Shaping a nanobody against a fern dirigent protein

How does a binder grip a surface where oily and polar groups lie side by side? This site on a dirigent protein from Adiantum capillus-veneris mixes phenylalanines and leucines with glutamines, threonines and exposed backbone, across both strands and loops. Covering the oily groups is favorable, but a polar group stripped of water needs a new partner.

The target sequence is: MPTSLEYYVHVGFALPSLGTLIAPIDSSGSTGTFGQTQLFAFNVTEGADPTSYSLGSMRGYTVQASSTADFHGVEVEVLTYDDGSLNGTISLQGLINAGTNEIAIVGGTGDFRSARGYAIITFLNSTATVALYHHQLFFL

The starting nanobody is: EVQLQASGGGLVQAGGSLRLSCAASRSVDIPLQNGWYRQAPGKQRELVASISRDGTKYYPDSVKGRFAISRDNAENTVYLQMNSLKPEDTAVYYCNTIGRNLALFWGQGTQVTVSS

Here is the predicted structure of the unmutated complex.
Amino acid sequence: MPTSLEYYVHVGFALPSLGTLIAPIDSSGSTGTFGQTQLFAFNVTEGADPTSYSLGSMRGYTVQASSTADFHGVEVEVLTYDDGSLNGTISLQGLINAGTNEIAIVGGTGDFRSARGYAIITFLNSTATVALYHHQLFFL
Amino acid sequence: EVQLQASGGGLVQAGGSLRLSCAASRSVDIPLQNGWYRQAPGKQRELVASISRDGTKYYPDSVKGRFAISRDNAENTVYLQMNSLKPEDTAVYYCNTIGRNLALFWGQGTQVTVSS
């Protein structure tokens, strides 16, 4: 297992890439997001260009869970990863907000069995249809 | 919590114009996307304009050339300029925001009615 990995995540805004599974708990017309659950399935590539080598997909969900004006969600995701040499899944979870985020690597399968560590998630840019994120994984 | 308030709707004759506003209750980092949607009675909600963080804009063919989205980051406000309005544009118009943590915020709607 490597000491680190990096890749790019393409966050499409439309179905089936991103969608609202559960509306906010307060459904009275409130603009709040508490309890809102987003489902996602994002393409993952070796380089920032969307035509770069496809490493796999990032599947998971976020649950918005803020009790204050601050804006936080819980993110749980599983990366399917295959670079032609390493093959398996990587499981990640943690708190996210609008800035640069750190979440935990909590396990994996295949070549990533017993994986532990952390990921640094950085927003790079967005178009009208897709946002681009960079992930840096550091294994312990 | 961010609250979105859409305003500027009303009654207008065909061929007329309206400008809708969507104001956020507090300053936040520039979101991934701002969007305008509409929903007529008995219809599904449909996207009519979006603007990304980098300023890239999108319009479906049904409104392209007639509607224009813009954003004023200093005022935390997104606008929809609607020109050459048609009776089929009659709907409740909603704005939304997609945050960098993927949270989706919706504003309350504003009614637009276009008479022939």
């Amino acid at each position: 297992m490597p000491t680190s990995l990096e890749y790019y995540v393409h966050v499409g805004f439309a179905l089936p890439s991103l969608g609202t599974l559960i509306a906010p708990i307060d459904s009275s017309g409130s603009t709040g997001t508490f309890g809102q659950t987003q489902l996602f399935a994002f393409n993952v590539t070796e380089g920032a260009d969307p035509t770069s080598y496809s490493l796999g997909s990032m599947r998971g969900y976020t649950v918005q869970a803020s009790s204050t004006a601050d804006f936080h969600g819980v993110e749980v995701e599983v990366l399917t990863y295959d670079d032609g040499s390493l093959n398996g899944t990587i499981s990640l979870q943690g708190l996210i907000n609008a800035g640069t985020n750190e979440i935990a690597i909590v396990g994996g399968t295949g070549d990533f069995r017993s994986a532990r560590g952390y990921a640094i998630i950085t927003f790079l840019n967005s178009t009208a249809t897709v946002a681009l994120y960079h992930h840096q994984l550091f294994f312990l | 919590e961010v609250q979105l308030q859409a305003s500027g709707g009303g009654l207008v004759q065909a061929g007329g114009s309206l400008r809708l506003s969507c104001a956020a209750s507090r300053s936040v980092d520039i979101p991934l996307q701002n969007g305008w949607y509409r929903q007529a009675p008995g219809k599904q909600r449909e996207l009519v304009a979006s603007i990304s963080r980098d300023g890239t804009k999108y319009y479906p063919d049904s409104v392209k050339g007639r509607f224009a989205i813009s954003r004023d980051n200093a005022e935390n406000t997104v606008y929809l300029q609607m020109n050459s309005l048609k009776p089929e544009d009659t709907a409740v118009y909603y704005c939304n925001t997609i945050g960098r943590n993927l949270a989706l915020f919706w504003g309350q709607g504003t009614q637009v009615t276009v008479s022939s």

All structures and outcomes here are computed predictions, untested by experiment. Numbering is sequential along each chain and follows no antibody scheme. Every swap is in the binder, and each mutant is compared with the reference, the best design so far.

What happens if we change arginine 53 to threonine and asparagine 101 to tyrosine? Arg53, in the binding loop CDR2, rests on target Phe123. The binder's Asn101, in CDR3, hydrogen bonds to target Gln64 and touches target Phe71, Ile96 and Asn97. The mutant ranks lower and cannot be placed reliably on the target. Tyrosine may be too bulky here, though either swap could be responsible.

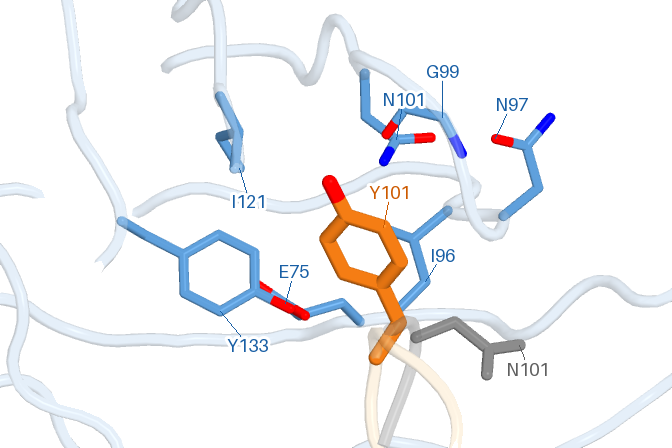
Asparagine 101 to tyrosine is overlaid on the earlier pose, with the old side chain gray, the new one orange, and target residues including Ile96, Asn97 and Tyr133 blue. Here and below, any dashes link polar atoms that lie close in one sampled model; the text counts only contacts that most of the models share.

Suppose we instead change asparagine 101 to aspartate, along with leucine 32 to valine? Leu32, in CDR1, lies against target Phe13, Phe123 and Ala131. The predicted effect is negative, again without a dependable structure. Valine may fall short of the rings, or aspartate may bury a charge. The starting design remains the reference.

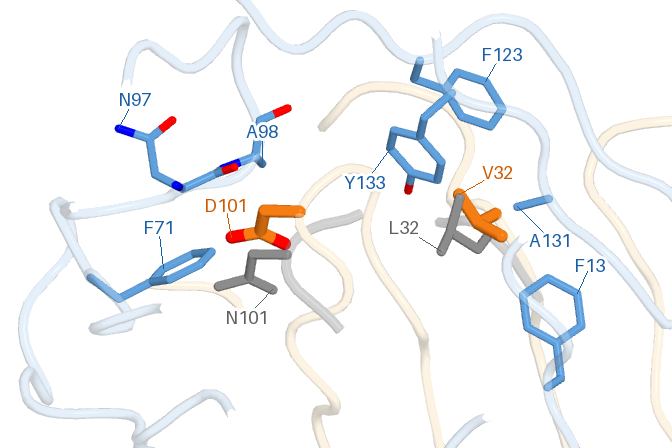
Asparagine 101 to aspartate and leucine 32 to valine appear with target Phe13, Phe71, Asn97 and Phe123.

What about glutamine 33 to phenylalanine with threonine 56 to aspartate? Gln33, in CDR1, touches target Phe13 and bonds to the backbone of target Ala128, the residue that Thr56 in CDR2 leans on. Predicted affinity increases, and both swaps are kept. Phe33 stays against target Phe13, while Asp56 meets target Thr127 and takes over the bond to Ala128. The pair plausibly divides the work, matching ring with ring and carboxylate with backbone.

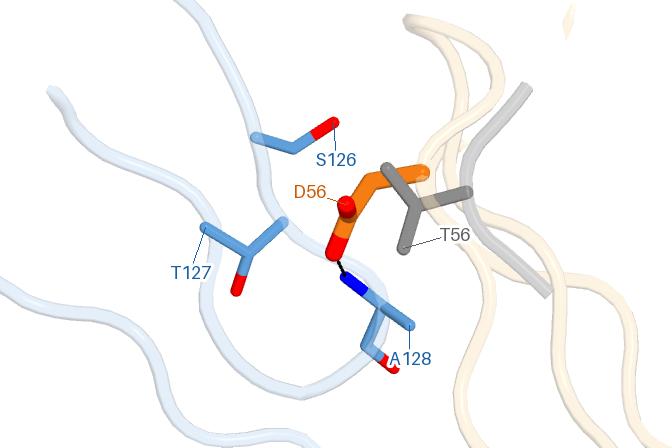
Threonine 56 to aspartate is shown beside target Ser126, Thr127 and Ala128.

Next come arginine 53 to asparagine, tyrosine 58 to leucine and leucine 102 to proline. In CDR2, Arg53 contacts target Phe123 and Ser126, and Tyr58 contacts target Thr129. In CDR3, Leu102 touches target Leu18 and Phe40, and its backbone bonds to target Gln38. Which way does this go? Computed binding goes down sharply, leaving no trustworthy complex. Proline, which lacks a backbone NH, is a reasonable suspect, but its effect is not isolated.

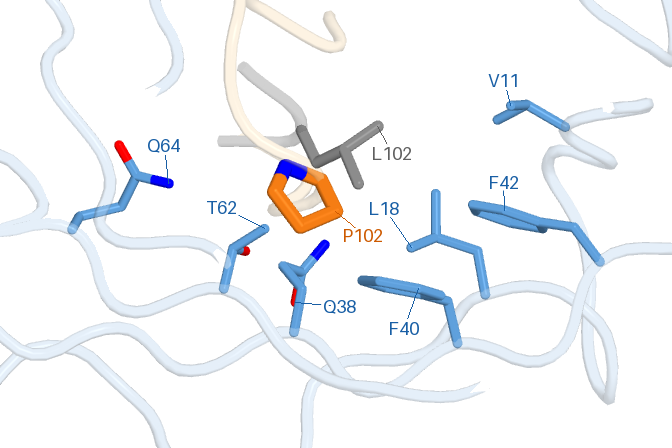
Leucine 102 to proline is overlaid on the earlier pose near target Leu18, Gln38 and Phe40.

What does asparagine 101 to serine do alone? In the reference, this asparagine bonds to target Gln64 and the backbone of target Phe71, and touches target Ile96. The mutant ranks far higher and becomes the reference. Serine keeps the Gln64 bonds and the Ile96 contact, and neighboring binder Leu102 settles against target Gln38 and Phe42. A smaller polar side chain probably lets the loop seat more closely.

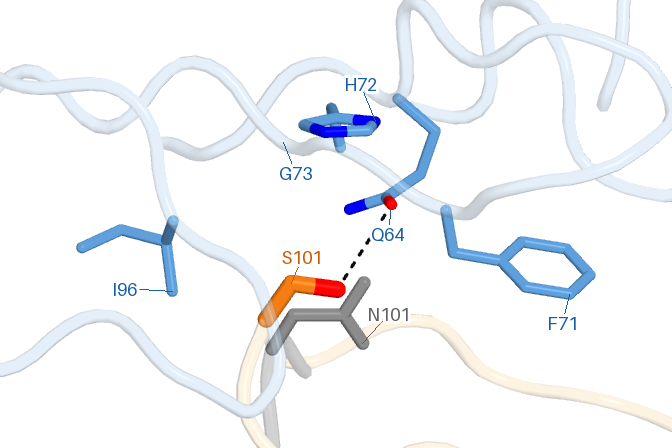
Asparagine 101 to serine is drawn with target Gln64, Phe71 and Ile96.

And aspartate 54 to glycine? This CDR2 aspartate lies against target Phe123 and Asn125 and hydrogen bonds with target Ser126. Predicted affinity decreases greatly, so Asp54 stays. Glycine only grazes Ser126. Removing the side chain likely costs both packing and bonding, and may loosen the turn.

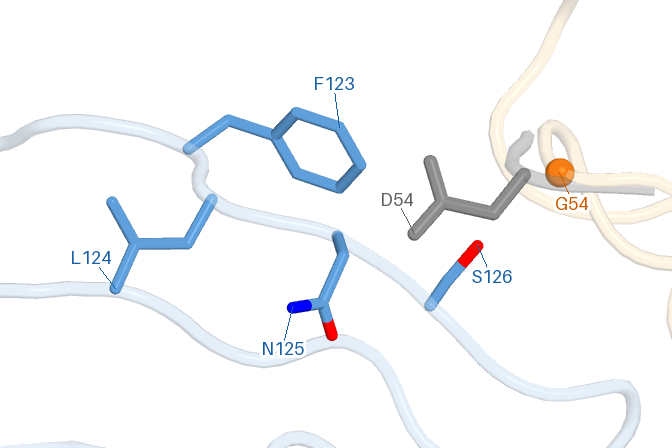
Aspartate 54 to glycine appears beside target Phe123, Asn125 and Ser126.

Now take leucine 32 to isoleucine, leucine 102 to alanine, alanine 103 to tryptophan and leucine 104 to glutamine. Leu32 touches target Phe13, Phe123 and Tyr133. In CDR3, Leu102 covers a patch including target Leu18, Phe40 and Phe42, Ala103 meets target Gln64, and the Leu104 backbone bonds to target Gln36. What comes of redistributing this bulk?

The predicted effect is positive, and all four swaps carry forward. The binder shifts, with Ile32 still on target Phe13 and Phe123. Ala102 gives up the leucine's packing, but Trp103 spreads over target Gln36, Gln38, Thr62, Gln64 and Phe71 and bonds to target Thr33. Gln104 reaches target Leu18 and bonds to target Thr20. A broad ring across the strands may repay the lost packing, though no single swap can claim the gain.

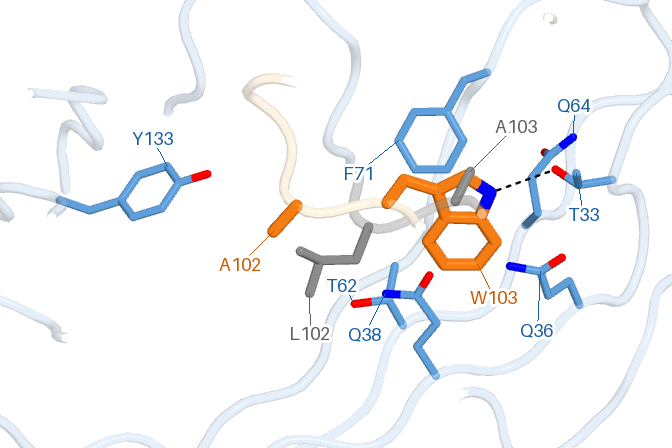
Leucine 102 to alanine and alanine 103 to tryptophan are shown with target Gln36, Gln38, Gln64 and Phe71.

How does the site respond to isoleucine 30 to aspartate and arginine 100 to glutamate? Ile30, in CDR1, has no lasting contact, while Arg100, in CDR3, touches target Phe123 and bonds through its backbone to target Tyr133. The ranking is essentially unchanged, and the reference stands. Asp30 stays clear and Glu100 keeps the arginine's contacts, suggesting that charge matters little here. Some contacts with target Thr33 and Thr20 disappear at no evident cost.

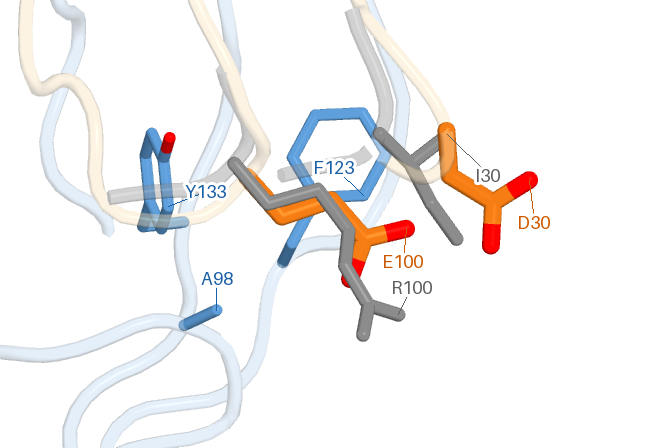
Arginine 100 to glutamate and isoleucine 30 to aspartate appear with target Ala98, Phe123 and Tyr133.

What would you expect from isoleucine 32 to valine, serine 52 to arginine and isoleucine 98 to valine? Ile32 and CDR3's Ile98 both press on target Phe13, and CDR2's Ser52 sits against target Thr127. This mutant ranks far lower, and its placement is uncertain. Arginine may crowd the target loop, or the shorter valines may leave Phe13 poorly covered.

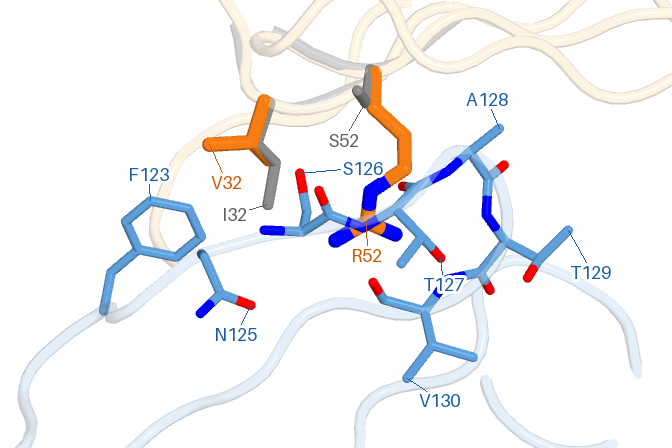
Isoleucine 32 to valine and serine 52 to arginine are overlaid on the earlier pose near target Phe123, Ser126 and Thr127.

Binder Trp103 spans the strands and bonds to target Thr33. What if we change tryptophan 103 to phenylalanine? Computed binding holds about level, and tryptophan stays. Phenylalanine loses Thr33 but covers the rest of the patch, so the aromatic face probably matters more than the hydrogen bond.

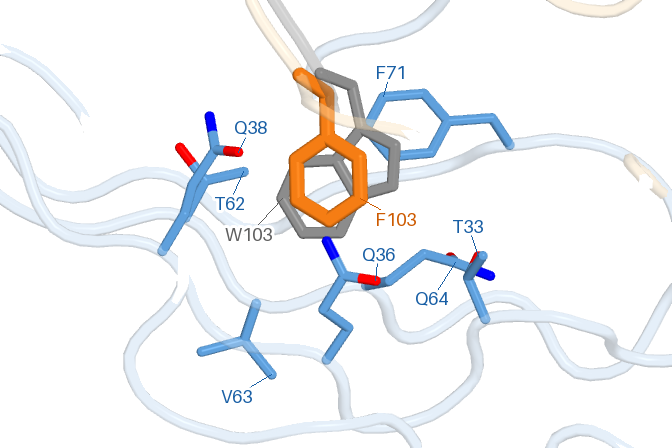
Tryptophan 103 to phenylalanine is drawn with target Thr33, Gln38, Gln64 and Phe71.

What of arginine 53 to lysine and aspartate 56 to glutamate, which preserve both charges? Arg53 now only brushes target Phe123 and Ser126, while Asp56 bonds to the backbone of target Ala128. The predicted effect is neutral, and neither swap is kept. Lys53 finds no steady partner and Glu56 retains the bond, so either acid appears able to reach.

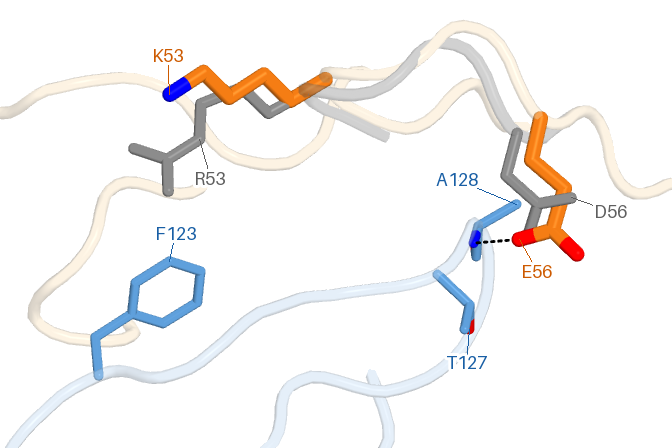
Aspartate 56 to glutamate and arginine 53 to lysine appear with target Phe123, Thr127 and Ala128.

Consider proline 31 to phenylalanine, phenylalanine 33 to leucine and glycine 99 to asparagine. In CDR1, Pro31 makes no stable contact and Phe33 touches target Phe13 and Ala128, while Gly99 in CDR3 skims target Tyr133. How does this mutant fare? It ranks higher and becomes the reference. Phe31 remains free, Leu33 keeps the same partners and Asn99 makes only glancing contacts, which hardly explains the gain. However, binder Ser101 gains bonds to target Asn97 and the target's own Asn101, so a change in loop shape may contribute.

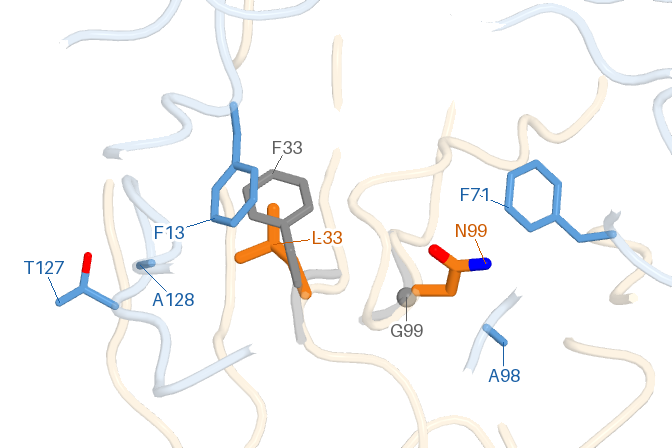
Phenylalanine 33 to leucine and glycine 99 to asparagine are shown with target Phe13, Phe71, Ala98 and Ala128.

Where do isoleucine 32 to tyrosine, serine 50 to valine and glutamine 104 to asparagine take us? Ile32 bridges target Phe13 and Phe123, Ser50 in CDR2 bonds to the backbone of target Ala128, and Gln104 contacts target Leu18 and Thr20. Predicted affinity decreases steeply. Tyr32 loses target Phe13, Val50 touches target Ala128 without bonding, and Asn104 reaches neither Leu18 nor Thr20. The binder's framework Tyr37 also loses its bond to the Phe13 backbone. Any of these losses could contribute.

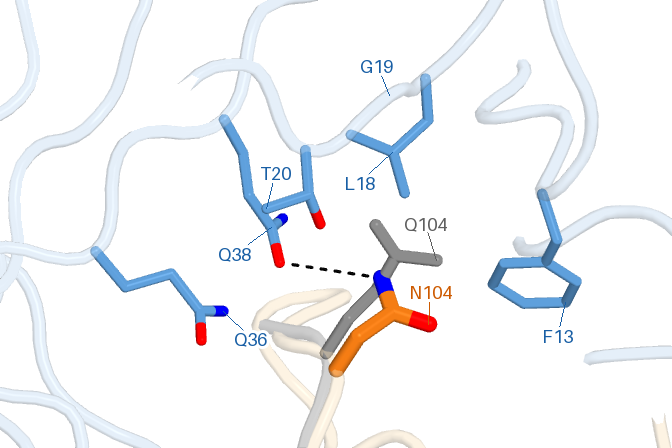
Glutamine 104 to asparagine is drawn with target Leu18, Thr20, Gln36 and Gln38.

How about tyrosine 58 to valine with asparagine 99 to valine? Tyr58 lies over target Ala128 and Thr129, whereas Asn99 has little contact. The predicted effect is strongly negative. Val58 loses target Thr129, Val99 merely grazes target Tyr133, and binder Tyr37, Ser101 and Gln104 lose hydrogen bonds. The ring may brace the target loop, or a branched residue at 99 may distort CDR3.

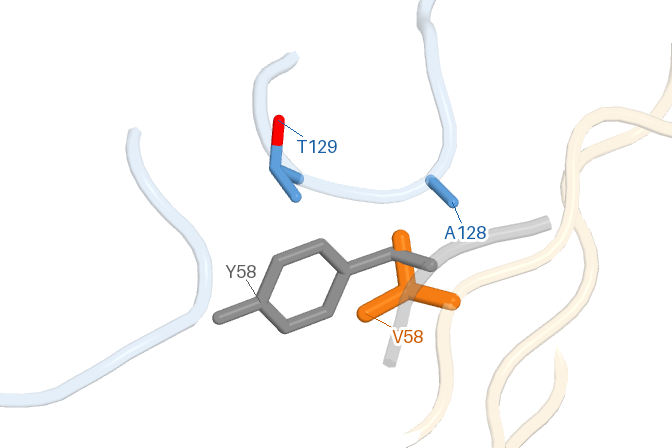
Tyrosine 58 to valine appears beside target Ala128 and Thr129.

Binder Gln104 lies along target Leu18 and Gln38, with its amide bonded to target Thr20. What follows from glutamine 104 to methionine? Predicted affinity is about the same, and glutamine stays. Methionine gives up the Thr20 bond but keeps the packing and the backbone bonds to target Gln36 and Gln38. Reach seems to count for more than a polar tip.

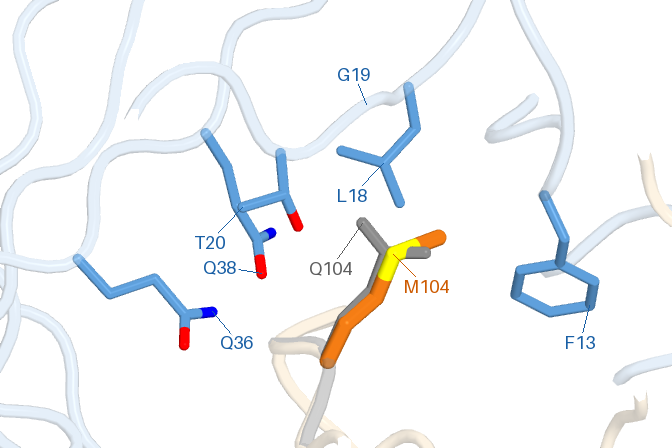
Glutamine 104 to methionine is shown with target Leu18, Thr20 and Gln38.

What do serine 50 to phenylalanine and isoleucine 98 to leucine bring? Ser50 bonds to the backbone of target Ala128, and Ile98 rests on target Phe13. Computed binding goes down by a wide margin. Both new side chains touch Phe13, but the serine's bond is gone, as is the bond from binder Tyr37 to Phe13. A large ring may wedge the surfaces apart, although leucine could share the blame.

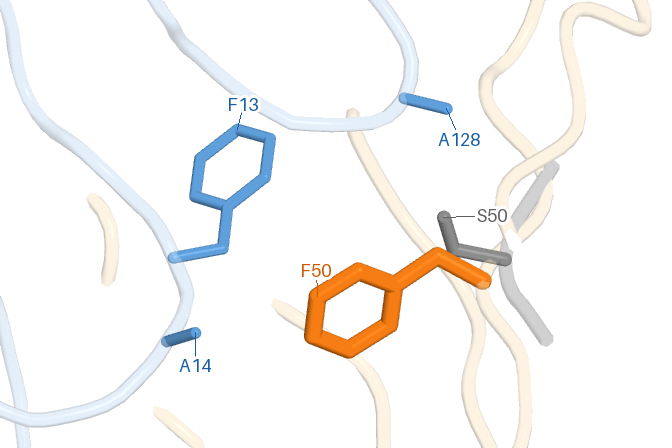
Serine 50 to phenylalanine is drawn with target Phe13, Ala14 and Ala128.

Suppose we combine leucine 33 to phenylalanine, asparagine 99 to serine and glutamine 104 to methionine? Leu33 touches target Phe13 and Ala128, Asn99 sits at the fringe, and Gln104 contacts target Leu18, Thr20 and Gln38. The mutant ranks about level with the reference, which is retained. Phe33 keeps the leucine's partners, Ser99 stays peripheral, and Met104 trades target Thr20 for target Gly19. These positions appear to allow some choice.

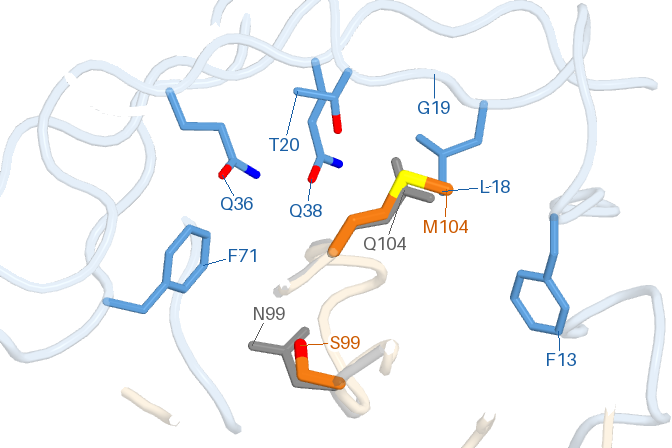
Glutamine 104 to methionine and asparagine 99 to serine appear with target Leu18, Gly19, Gln38 and Phe71.

The best design overall ranks far higher than the start and carries the new residues Phe31, Ile32, Leu33, Asp56, Asn99, Ser101, Ala102, Trp103 and Gln104. Its sequence is: EVQLQASGGGLVQAGGSLRLSCAASRSVDIFILNGWYRQAPGKQRELVASISRDGDKYYPDSVKGRFAISRDNAENTVYLQMNSLKPEDTAVYYCNTINRSAWQFWGQGTQVTVSS

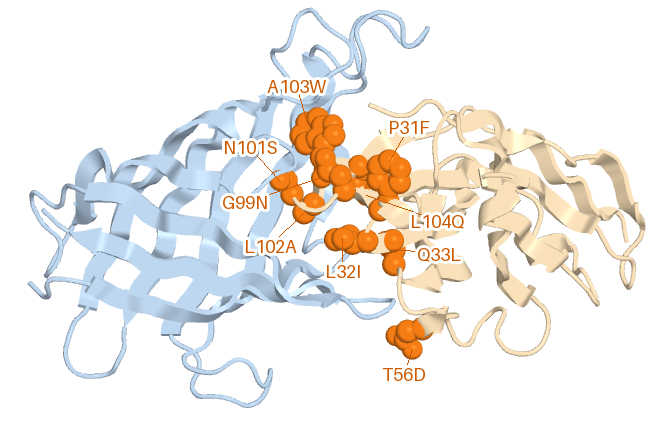
The whole final complex shows the target in pale blue and the binder in pale orange, with side chains that differ from the start as orange spheres.

So what does this target want? The predictions favor hydrophobic cover for target Phe13, supplied by leucine or isoleucine at binder position 32, leucine or phenylalanine at 33, and isoleucine at 98. Along CDR3, they favor a small polar serine at 101, the clearest single gain, an aromatic ring at 103, and a long glutamine or methionine at 104, with the backbone free to bond to target Gln36 and Gln38. Facing the target loop around Ala128, they favor small serines at 50 and 52, an acid at 56 and tyrosine at 58. Charge at 30 and 100 seems to matter little.

The predictions argue most directly against glycine in place of binder Asp54. More tentatively, since these swaps come only in combinations, they discourage bulk at 50 or 52, valine or tyrosine at 32, replacing Tyr58 or Ile98, tyrosine or aspartate at 101, proline at 102, and the shorter asparagine at 104.